The target is a GSU2403 family nucleotidyltransferase fold protein from Bacteria.

Target sequence: MILLVDPWVITAGPQNGIPLEPPVDLQVANPLCFMVQKLLIKKDRKSAKHAQDLLYIYDTISLFGHLLPLFKDCWNTSVHPALGDMGDTVAREWDASFAHVTDAIRQAALIPADRKLSPEELQATCRYAFDRIVR

Starting nanobody, numbered straight along the chain like the target: EVQLVESGGGLVQPGGSLRLSCVGSGRGYLSYHVGWYRQAPGQEPEFLARISPVGLETYADSVKGRFTISRDLAKSTVYLQMDYLKPEDTAVYYCNAWSTLFNSEAWGQGTQVTVSS

Computed backbone of the complex, before any changes:
């Protein structure tokens, strides 16, 4: 349900490196909703899967980092209202997940064997985004 | 794939100011960390400042309070404002872009900054 809130439309075709003629418009999960979904399923995750989800959140923020004001508007107008009672729970989970460099964050930073990603960069980036989107 | 072009270097008197510019282009540029290094003759390159894709700024202790990094997303440009310049700031200044996502790095050609009477 949360993944269907305010979906994005992308065009799949040669301009995106996809050999598809003619190009096709696709609805995909809003990147903010993708991150929120990863925070909601934490309780159901084993340690390694949780670490992978933290890396997905970091990568999503890095890819769309120039859009934090858009995500703030989306949180306030669409995502937080759609979450109802779970809105504050997600905000608390985001805050707690990135308040410090945790073992889960250290584990996440080690997943990309050929990328230089420090636990401090992961934590600081995701914390900064939380402060701009939710607070 | 990402390309960077620096400008704004030159000769300035001690206590003066300069603003360096780094114009970036290429696929995925907005997802790169962009920052500045400098290298004086016979020395290792020194990190100065970096701005992340989210806008988070990081500074070396040696330049905190004197140098300011900023960006104009619309112009794909990152700036380094340098104030209260000293002779020891004399170096070639390089713009650097690095992506943890794409595991990719690019450097500009360098611009000379000389602080002298």
């Amino acid at each position: 349900m949360i993944l269907l809130v305010d979906p994005w439309v992308i065009t799949a075709g040669p301009q995106n490196g996809i050999p598809l003629e003619p190009p096709v418009d696709l609805q995909v999960a809003n990147p903010l909703c993708f991150m929120v979904q990863k925070l909601l399923i934490k309780k159901d995750r084993k340690s390694a899967k949780h670490a992978q989800d933290l890396l997905y959140i970091y990568d999503t923020i890095s890819l769309f980092g120039h859009l934090l004001p858009l995500f703030k508007d989306c949180w306030n107008t669409s995502v937080h209202p759609a979450l109802g009672d779970m809105g504050d729970t997600v905000a608390r989970e985001w805050d707690a997940s990135f308040a410090h460099v945790t073992d889960a964050i250290r584990q996440a930073a080690l997943i990309p064997a050929d990328r230089k990603l420090s636990p401090e960069e992961l934590q600081a980036t995701c914390r900064y985004a939380f402060d701009r989107i939710v607070r | 794939e990402v390309q960077l072009v620096e400008s704004g270097g030159g000769l300035v008197q001690p206590g003066g100011s300069l603003r360096l510019s780094c114009v970036g282009s290429g696929r995925g540029y907005l997802s790169y960390h962009v920052g500045w290094y400098r290298q004086a003759p016979g020395q290792e390159p020194e990190f100065l400042a970096r701005i992340s894709p989210v806008g988070l700024e990081t500074y070396a202790d040696s330049v905190k309070g004197r140098f300011t990094i900023s960006r104009d997303l619309a112009k794909s440009t990152v700036y380094l404002q340098m104030d209260y310049l000293k002779p020891e700031d004399t170096a070639v200044y390089y713009c650097n872009a690095w992506s943890t996502l794409f595991n990719s790095e690019a450097w500009g050609q360098g611009t000379q900054v000389t602080v002298s009477s």

Every structure here, and every verdict on an edit, is inferred from a structure-prediction model's view of the interface; nothing is measured in the laboratory.

Q: The first step makes one edit, W98R, in the nanobody's third binding loop (CDR3). Trp98 lies against the target's Lys116. What happens when an aromatic side chain gives way to a charged one?

A: W98R is predicted to be advantageous, and it joins the baseline. The contacts do not explain why: Arg98 has no lasting contact with the target, so the packing against Lys116 is gone, and the binder's Ser31 also loses its hydrogen bond to the backbone of the target's Leu63. At most, the result suggests that Trp98's contact was worth little.

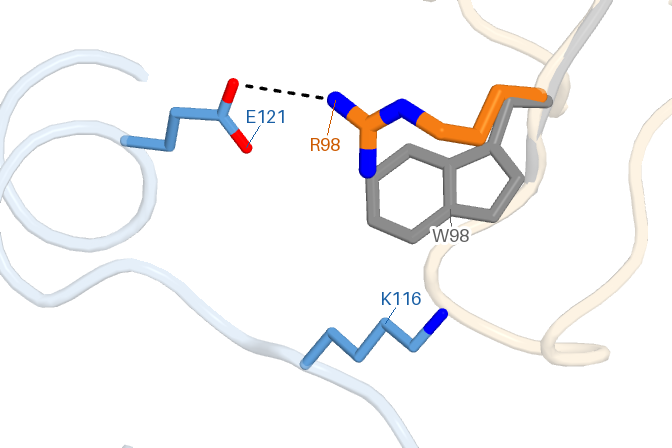
The W98R edit, with the old side chain in gray, the new one in orange and the target's Lys116 and Glu121 in blue. The close-ups each come from a single predicted structure, whose polar contacts are dashed; the description keeps to bonds found in a majority of the models.

Q: The next step pairs S31T in CDR1 with T100E in CDR3. Ser31 rests against the target's Leu63, while Thr100 hydrogen-bonds to the target's Tyr58 and sits near its Glu121. How does the pair fare?

A: S31T/T100E is predicted to diminish binding severely, so the baseline stays put. Thr31 keeps the contact with Leu63. Glu100 keeps its backbone hydrogen bond to the target's Arg115 but loses the one to Tyr58, and its negative charge now lies close to Glu121. Repulsion between those like charges is a likely contributor, though the two edits are not tested apart.

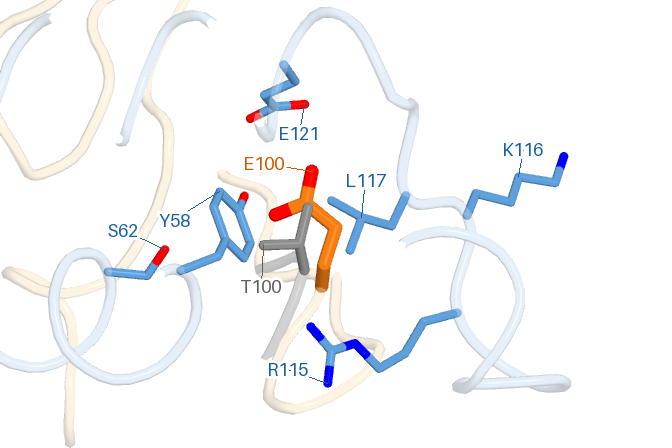
The T100E edit beside the target's Tyr58, Ser62, Arg115, Lys116, Leu117 and Glu121.

Q: Now L56M in CDR2 is combined with N103G in CDR3. Leu56 packs against the target's Ala124 and Tyr128; Asn103 hydrogen-bonds to the backbone of the target's Asp114 and rests on Arg115. Does the design gain or lose?

A: Computed binding goes up, and both edits enter the baseline. Met56 holds the same two target residues as Leu56 did, which fits one flexible, greasy side chain replacing another of similar size. Gly103 has no side chain to keep the old contacts and only grazes Asp114 and Arg115. Nothing in the contacts accounts for the gain, and the step cannot say which edit brings it.

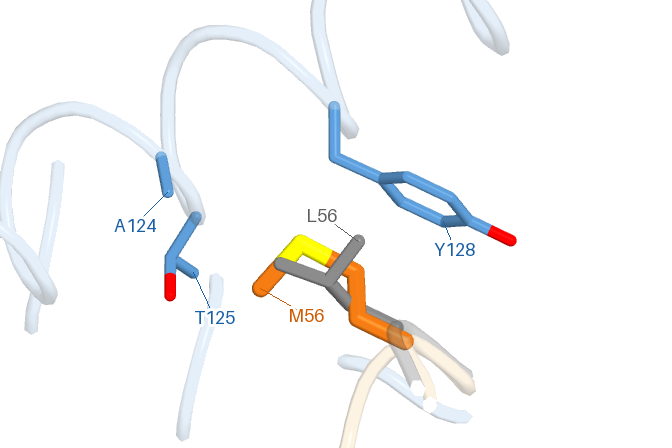
The L56M edit beside the target's Ala124, Thr125 and Tyr128.

Q: P53E is tried alone in CDR2, where Pro53 packs against the target's Ser62. What does a longer, negatively charged side chain do here?

A: P53E is expected to reduce affinity, and the baseline is unchanged. Yet Glu53 still touches Ser62 and adds a hydrogen bond to it, while the binder's Ser31 gains hydrogen bonds to the backbones of the target's Ser62 and Leu63. The one recorded loss is Thr100's packing against Tyr58. That may matter, but the contacts do not clearly explain the result: more hydrogen bonds need not mean a better design.

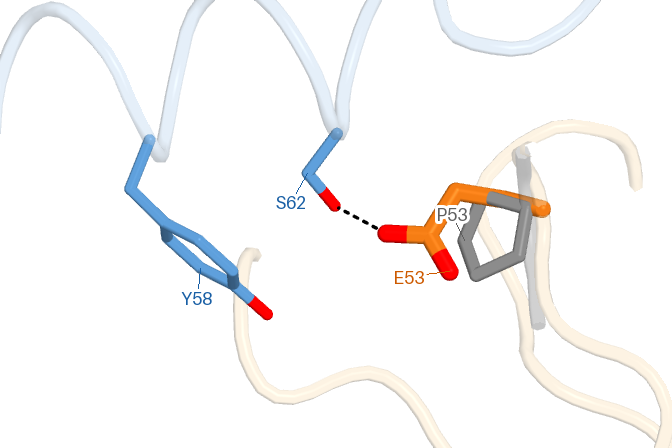
The P53E edit beside the target's Tyr58 and Ser62.

Q: The same P53E is now joined by T100S in CDR3. Serine keeps threonine's hydroxyl but drops its methyl group. How does the double edit compare with the baseline?

A: P53E/T100S is predicted to be tolerated, with binding about level, so neither edit is carried forward. Glu53 again hydrogen-bonds to Ser62, and Ser31 again gains its two backbone partners. Ser100 gives up the hydrogen bond to Tyr58 for one to Glu121, while still packing on Tyr58 and Leu117. Since P53E alone does worse, T100S appears to offset its cost in this setting.

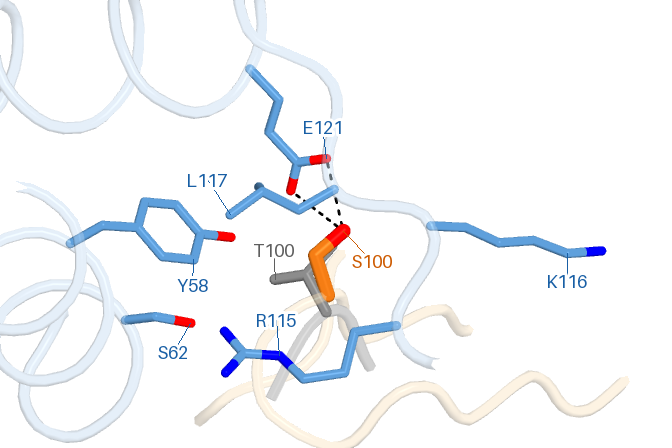
The T100S edit, made together with P53E, beside the target's Tyr58, Ser62, Arg115, Lys116, Leu117 and Glu121.

Q: Four edits arrive together: S31D in CDR1 and S99K, L101A and G103D in CDR3. Leu101 nestles among the target's Asp59, Ser62 and Leu63; the other three positions make only slight contact. What is the outcome?

A: S31D/S99K/L101A/G103D is predicted to be very damaging, and the baseline stands. The model no longer places the binder with confidence, so there are no new contacts to read. One plausible factor is that alanine is too small to fill leucine's place, but with four edits at once the blame cannot be assigned.

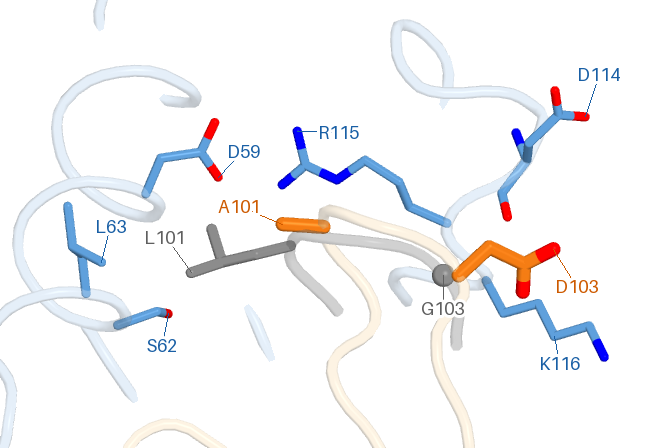
The L101A and G103D edits, laid onto the earlier design's pose, beside the target's Asp59, Ser62, Leu63, Asp114, Arg115 and Lys116.

Q: T100S now stands alone, with Pro53 left in place. Is the smaller hydroxyl side chain enough by itself?

A: Computed binding goes down, so Thr100 stays in the baseline. As before, Ser100 trades the hydrogen bond to the target's Tyr58 for one to Glu121. Pro53 gains a backbone hydrogen bond with the target's His66, but Leu101 loses its packing on Ser62, a possible reason for the drop. Set beside the earlier steps, this suggests that positions 53 and 100 depend on each other: each edit hurts alone, yet the pair breaks even.

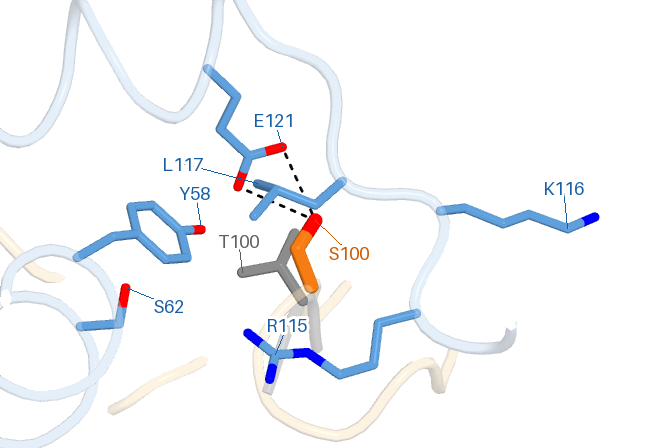
The T100S edit made alone, beside the target's Tyr58, Ser62, Arg115, Lys116, Leu117 and Glu121.

Q: Two neighbors in CDR3 change next, S99N and L101P. Ser99 grazes the target's Arg115, and Leu101 is surrounded by Asp59, Ser62 and Leu63. What follows?

A: S99N/L101P is predicted to diminish binding greatly, and the baseline is kept. Pro101 retains all of Leu101's listed contacts, while Asn99 merely brushes Leu63. The losses lie elsewhere: the binder's His33 comes away from Glu121, Val54 from Thr125 and Leu73 from His66. Those lost contacts probably outweigh the new ones made by Pro53 and Phe102, though which edit causes them is unknown.

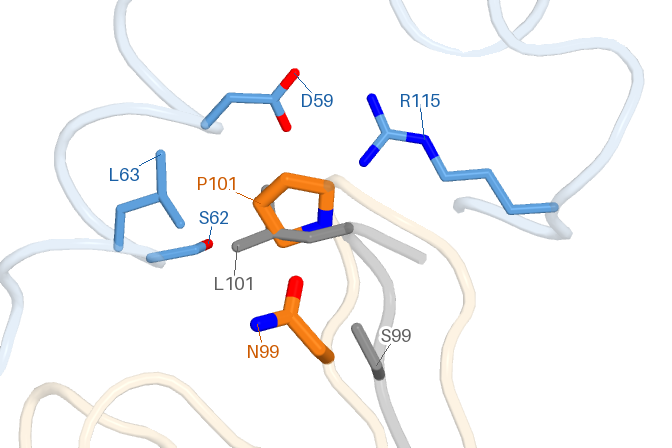
The L101P and S99N edits beside the target's Asp59, Ser62, Leu63 and Arg115.

Q: P53E and T100S return with two companions, H33S in CDR1 and S52A in CDR2. His33 hydrogen-bonds to the target's Glu121 and packs against it; Ser52 has no steady contact. What do the four do together?

A: H33S/S52A/P53E/T100S is predicted to boost binding, and all four edits enter the baseline. Ser33 and Ala52 make no lasting contact with the target. Glu53 bonds to Ser62 despite lying near the like-charged Glu121, and Ser100 hydrogen-bonds to both Glu121 and the backbone of Lys116. P53E/T100S only breaks even earlier, so the gain seems to need H33S, S52A or both. Clearing His33 from around Glu121 may make room, but that is a guess.

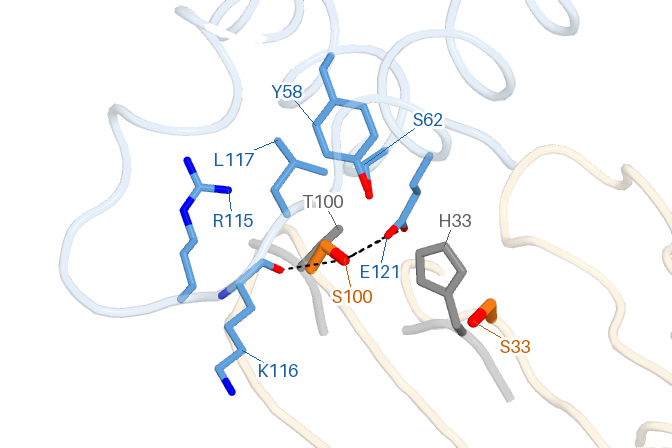
The T100S and H33S edits beside the target's Tyr58, Ser62, Arg115, Lys116, Leu117 and Glu121.

Q: V54E in CDR2 is paired with S100R in CDR3. Val54 packs among the target's Leu68, Thr125 and Tyr128, and Ser100 is the small residue just installed. Can both positions take a large charged side chain?

A: V54E/S100R is predicted to be very damaging, and the baseline holds. The binder's placement is no longer predicted reliably. A charged glutamate is a poor match for the largely greasy surroundings of Val54, which may be part of the reason, but the step does not separate it from S100R.

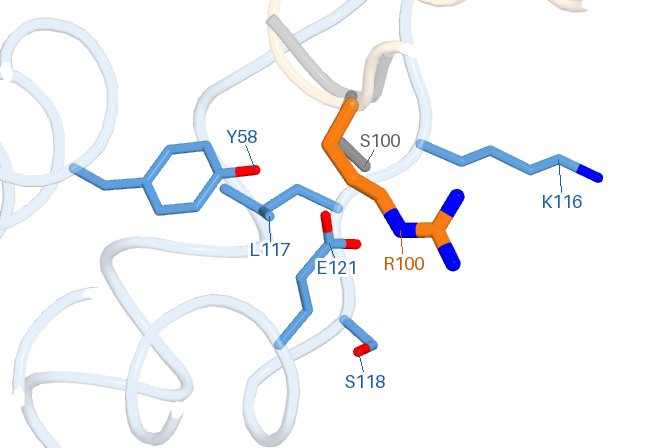
The S100R edit, laid onto the earlier design's pose, beside the target's Tyr58, Lys116, Leu117, Ser118 and Glu121.

Q: L30Q is a single edit in CDR1, where Leu30 lies against the target's His66. Does this spot insist on a greasy side chain?

A: Apparently not: L30Q is predicted to be tolerated, with no real change, and the baseline keeps Leu30. Gln30 leans on His66 just as leucine does. The two side chains are similar in size, which may be why the polar one serves equally well.

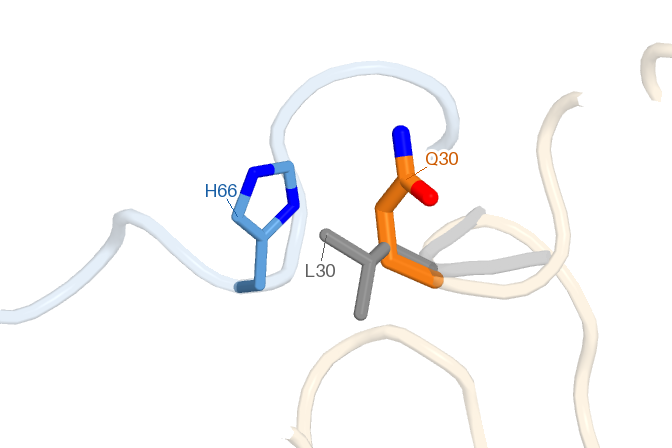
The L30Q edit beside the target's His66.

Q: G55D in CDR2 comes with S100Y in CDR3. Gly55 comes only just within reach of the target's Tyr128, while Ser100 bonds to Glu121 and the backbone of Lys116. What do a charge and a bulky ring do?

A: G55D/S100Y is expected to reduce affinity sharply, leaving the baseline as it was. The model finds no dependable placement for this variant. Tyrosine is far larger than serine, so crowding at position 100 is a reasonable suspicion, but G55D could equally be at fault.

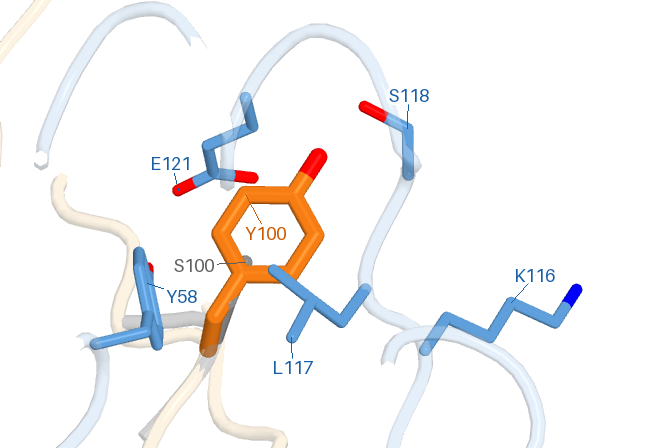
The S100Y edit, laid onto the earlier design's pose, beside the target's Tyr58, Lys116, Leu117, Ser118 and Glu121.

Q: L30I in CDR1 is joined by F102E in CDR3. Leu30 rests on the target's His66, and Phe102 lightly meets Leu63. How does the pair do?

A: Computed binding goes down, and neither edit is kept. Ile30 still sits against His66. Glu102 leaves Leu63 for a faint contact with the target's Arg115, whose opposite charge does not rescue the design. Elsewhere Ser31 loses its packing on Leu63, Ser100 its hydrogen bond to Lys116's backbone, and Leu101 its packing on Ser62. These losses probably explain the drop, whichever edit sets them off.

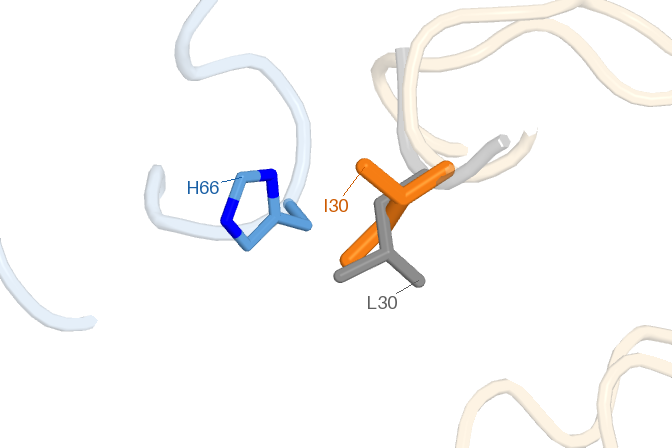
The L30I edit beside the target's His66.

Q: E53S in CDR2 meets L101D in CDR3. Glu53 hydrogen-bonds to the target's Ser62, and Leu101 packs on Asp59, Ser62 and Leu63. What happens when one charge is removed and another added?

A: E53S/L101D is predicted to be very damaging; the baseline remains. Ser53 finds hydrogen bonds to the backbones of Ser62 and His66. Asp101 bonds to Ser62 and still touches Leu63, but it sits near the target's Asp59, and like charges repel, a likely part of the harm. Ser100 also loses its hydrogen bonds to Glu121 and Lys116's backbone.

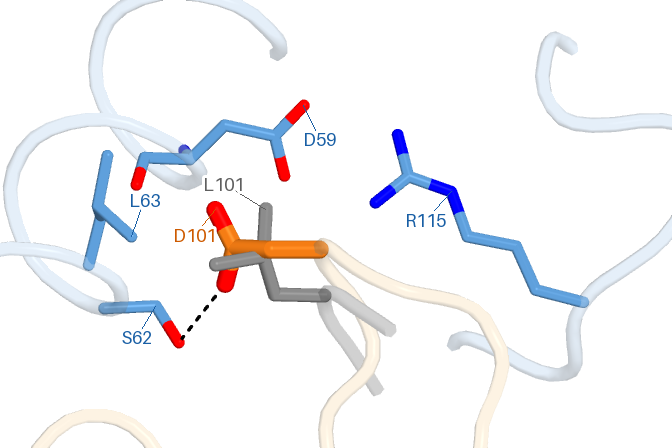
The L101D edit beside the target's Asp59, Ser62, Leu63 and Arg115.

Q: Four charged residues come in at once: L30E in CDR1, G55R in CDR2, and S100D and G103R in CDR3. Ser100 neighbors the target's Glu121, and Gly103 its Arg115. What is the result?

A: L30E/G55R/S100D/G103R is predicted to diminish binding drastically, so nothing is carried forward. No trustworthy placement emerges. Asp100 would bring a negative charge toward Glu121 and Arg103 a positive one toward Arg115, and both mismatches could hurt, but the four edits cannot be untangled.

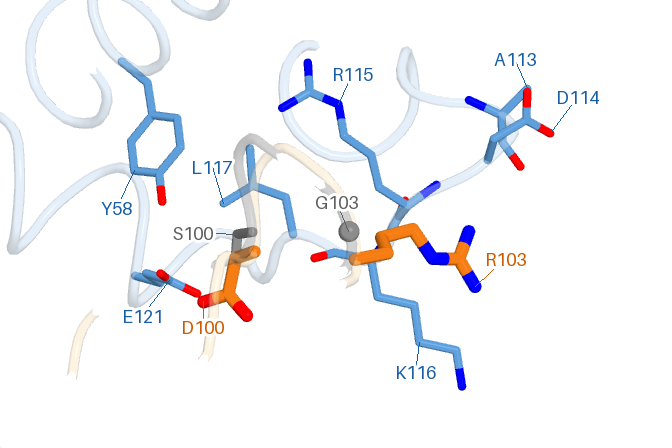
The S100D and G103R edits, laid onto the earlier design's pose, beside the target's Tyr58, Ala113, Asp114, Arg115, Lys116, Leu117 and Glu121.

Q: Two CDR1 neighbors change: L30K and S31G. Leu30 rests on the target's His66; Ser31 packs on Leu63 and hydrogen-bonds to its backbone. Which contacts survive, and at what cost?

A: L30K/S31G is predicted to be very damaging, and the baseline is retained. Lys30 still lies along His66. Gly31, with no side chain, cannot make Ser31's hydrogen bond and only skims Ser62. Leu101 loses its backbone hydrogen bond to Arg115 as well. The loss of Ser31's side chain is a plausible cause, though L30K may share in it.

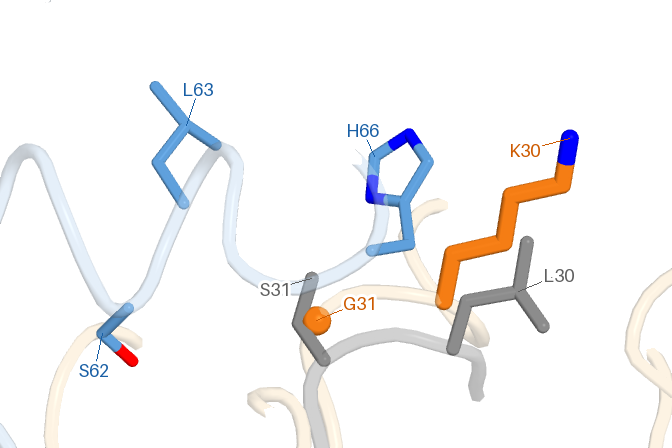
The S31G and L30K edits beside the target's Ser62, Leu63 and His66.

Q: G55L is tested alone in CDR2. Gly55 just meets the target's Tyr128, close to the greasy contacts of Val54 and Met56. Does another greasy side chain help?

A: G55L is expected to reduce affinity greatly, and Gly55 stays. The predicted placement becomes unreliable. Leucine is much bulkier than glycine, so the likeliest reading is that there is no room for a side chain here.

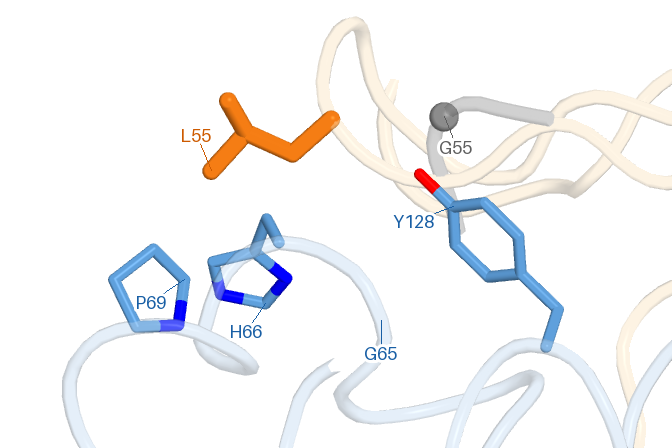
The G55L edit beside the target's Gly65, His66, Pro69 and Tyr128.

Q: Which design is the overall best, and how does it compare with the start?

A: It is the baseline set by H33S/S52A/P53E/T100S, which also carries W98R, L56M and N103G. Its binding is predicted to be far better than the starting design's.

Final nanobody sequence: EVQLVESGGGLVQPGGSLRLSCVGSGRGYLSYSVGWYRQAPGQEPEFLARIAEVGMETYADSVKGRFTISRDLAKSTVYLQMDYLKPEDTAVYYCNARSSLFGSEAWGQGTQVTVSS

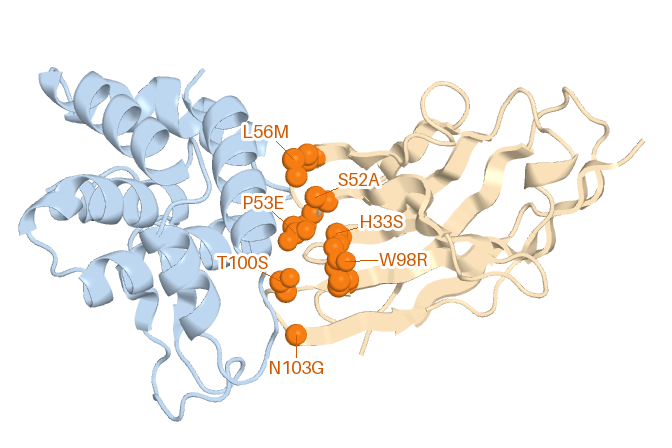
The whole final complex, with the target in pale blue, the binder in pale orange and the side chains that differ from the start as orange spheres.

Q: What does this target want from a binder?

A: The predictions favor greasy side chains at two places. Val54 and Met56 pack along the target's Leu68, Ala124, Thr125 and Tyr128, and Leu101 fills the space by Asp59, Ser62 and Leu63. Alanine, proline and aspartate at 101 all appear in badly failing designs, though always with other edits. Between 54 and 56, glycine is favored at 55: leucine fails there alone, and aspartate and arginine fail in company.

Position 100 favors a small hydroxyl residue, threonine with Pro53 or serine with Glu53. Larger or charged replacements there all fare badly, again only in combinations. Ser31 is worth keeping for its contacts with Leu63, although no edit there is tested alone. Position 30 is more forgiving, since glutamine matches leucine against His66. At 98, arginine is favored over tryptophan for reasons the contacts do not show.

The predictions advise against negative charge near the target's Asp59 and Glu121, with Glu53 as a tolerated exception, and against bulk where the fit is close. They also favor judging partner positions together, since P53E and T100S each look harmful alone but belong to the best design.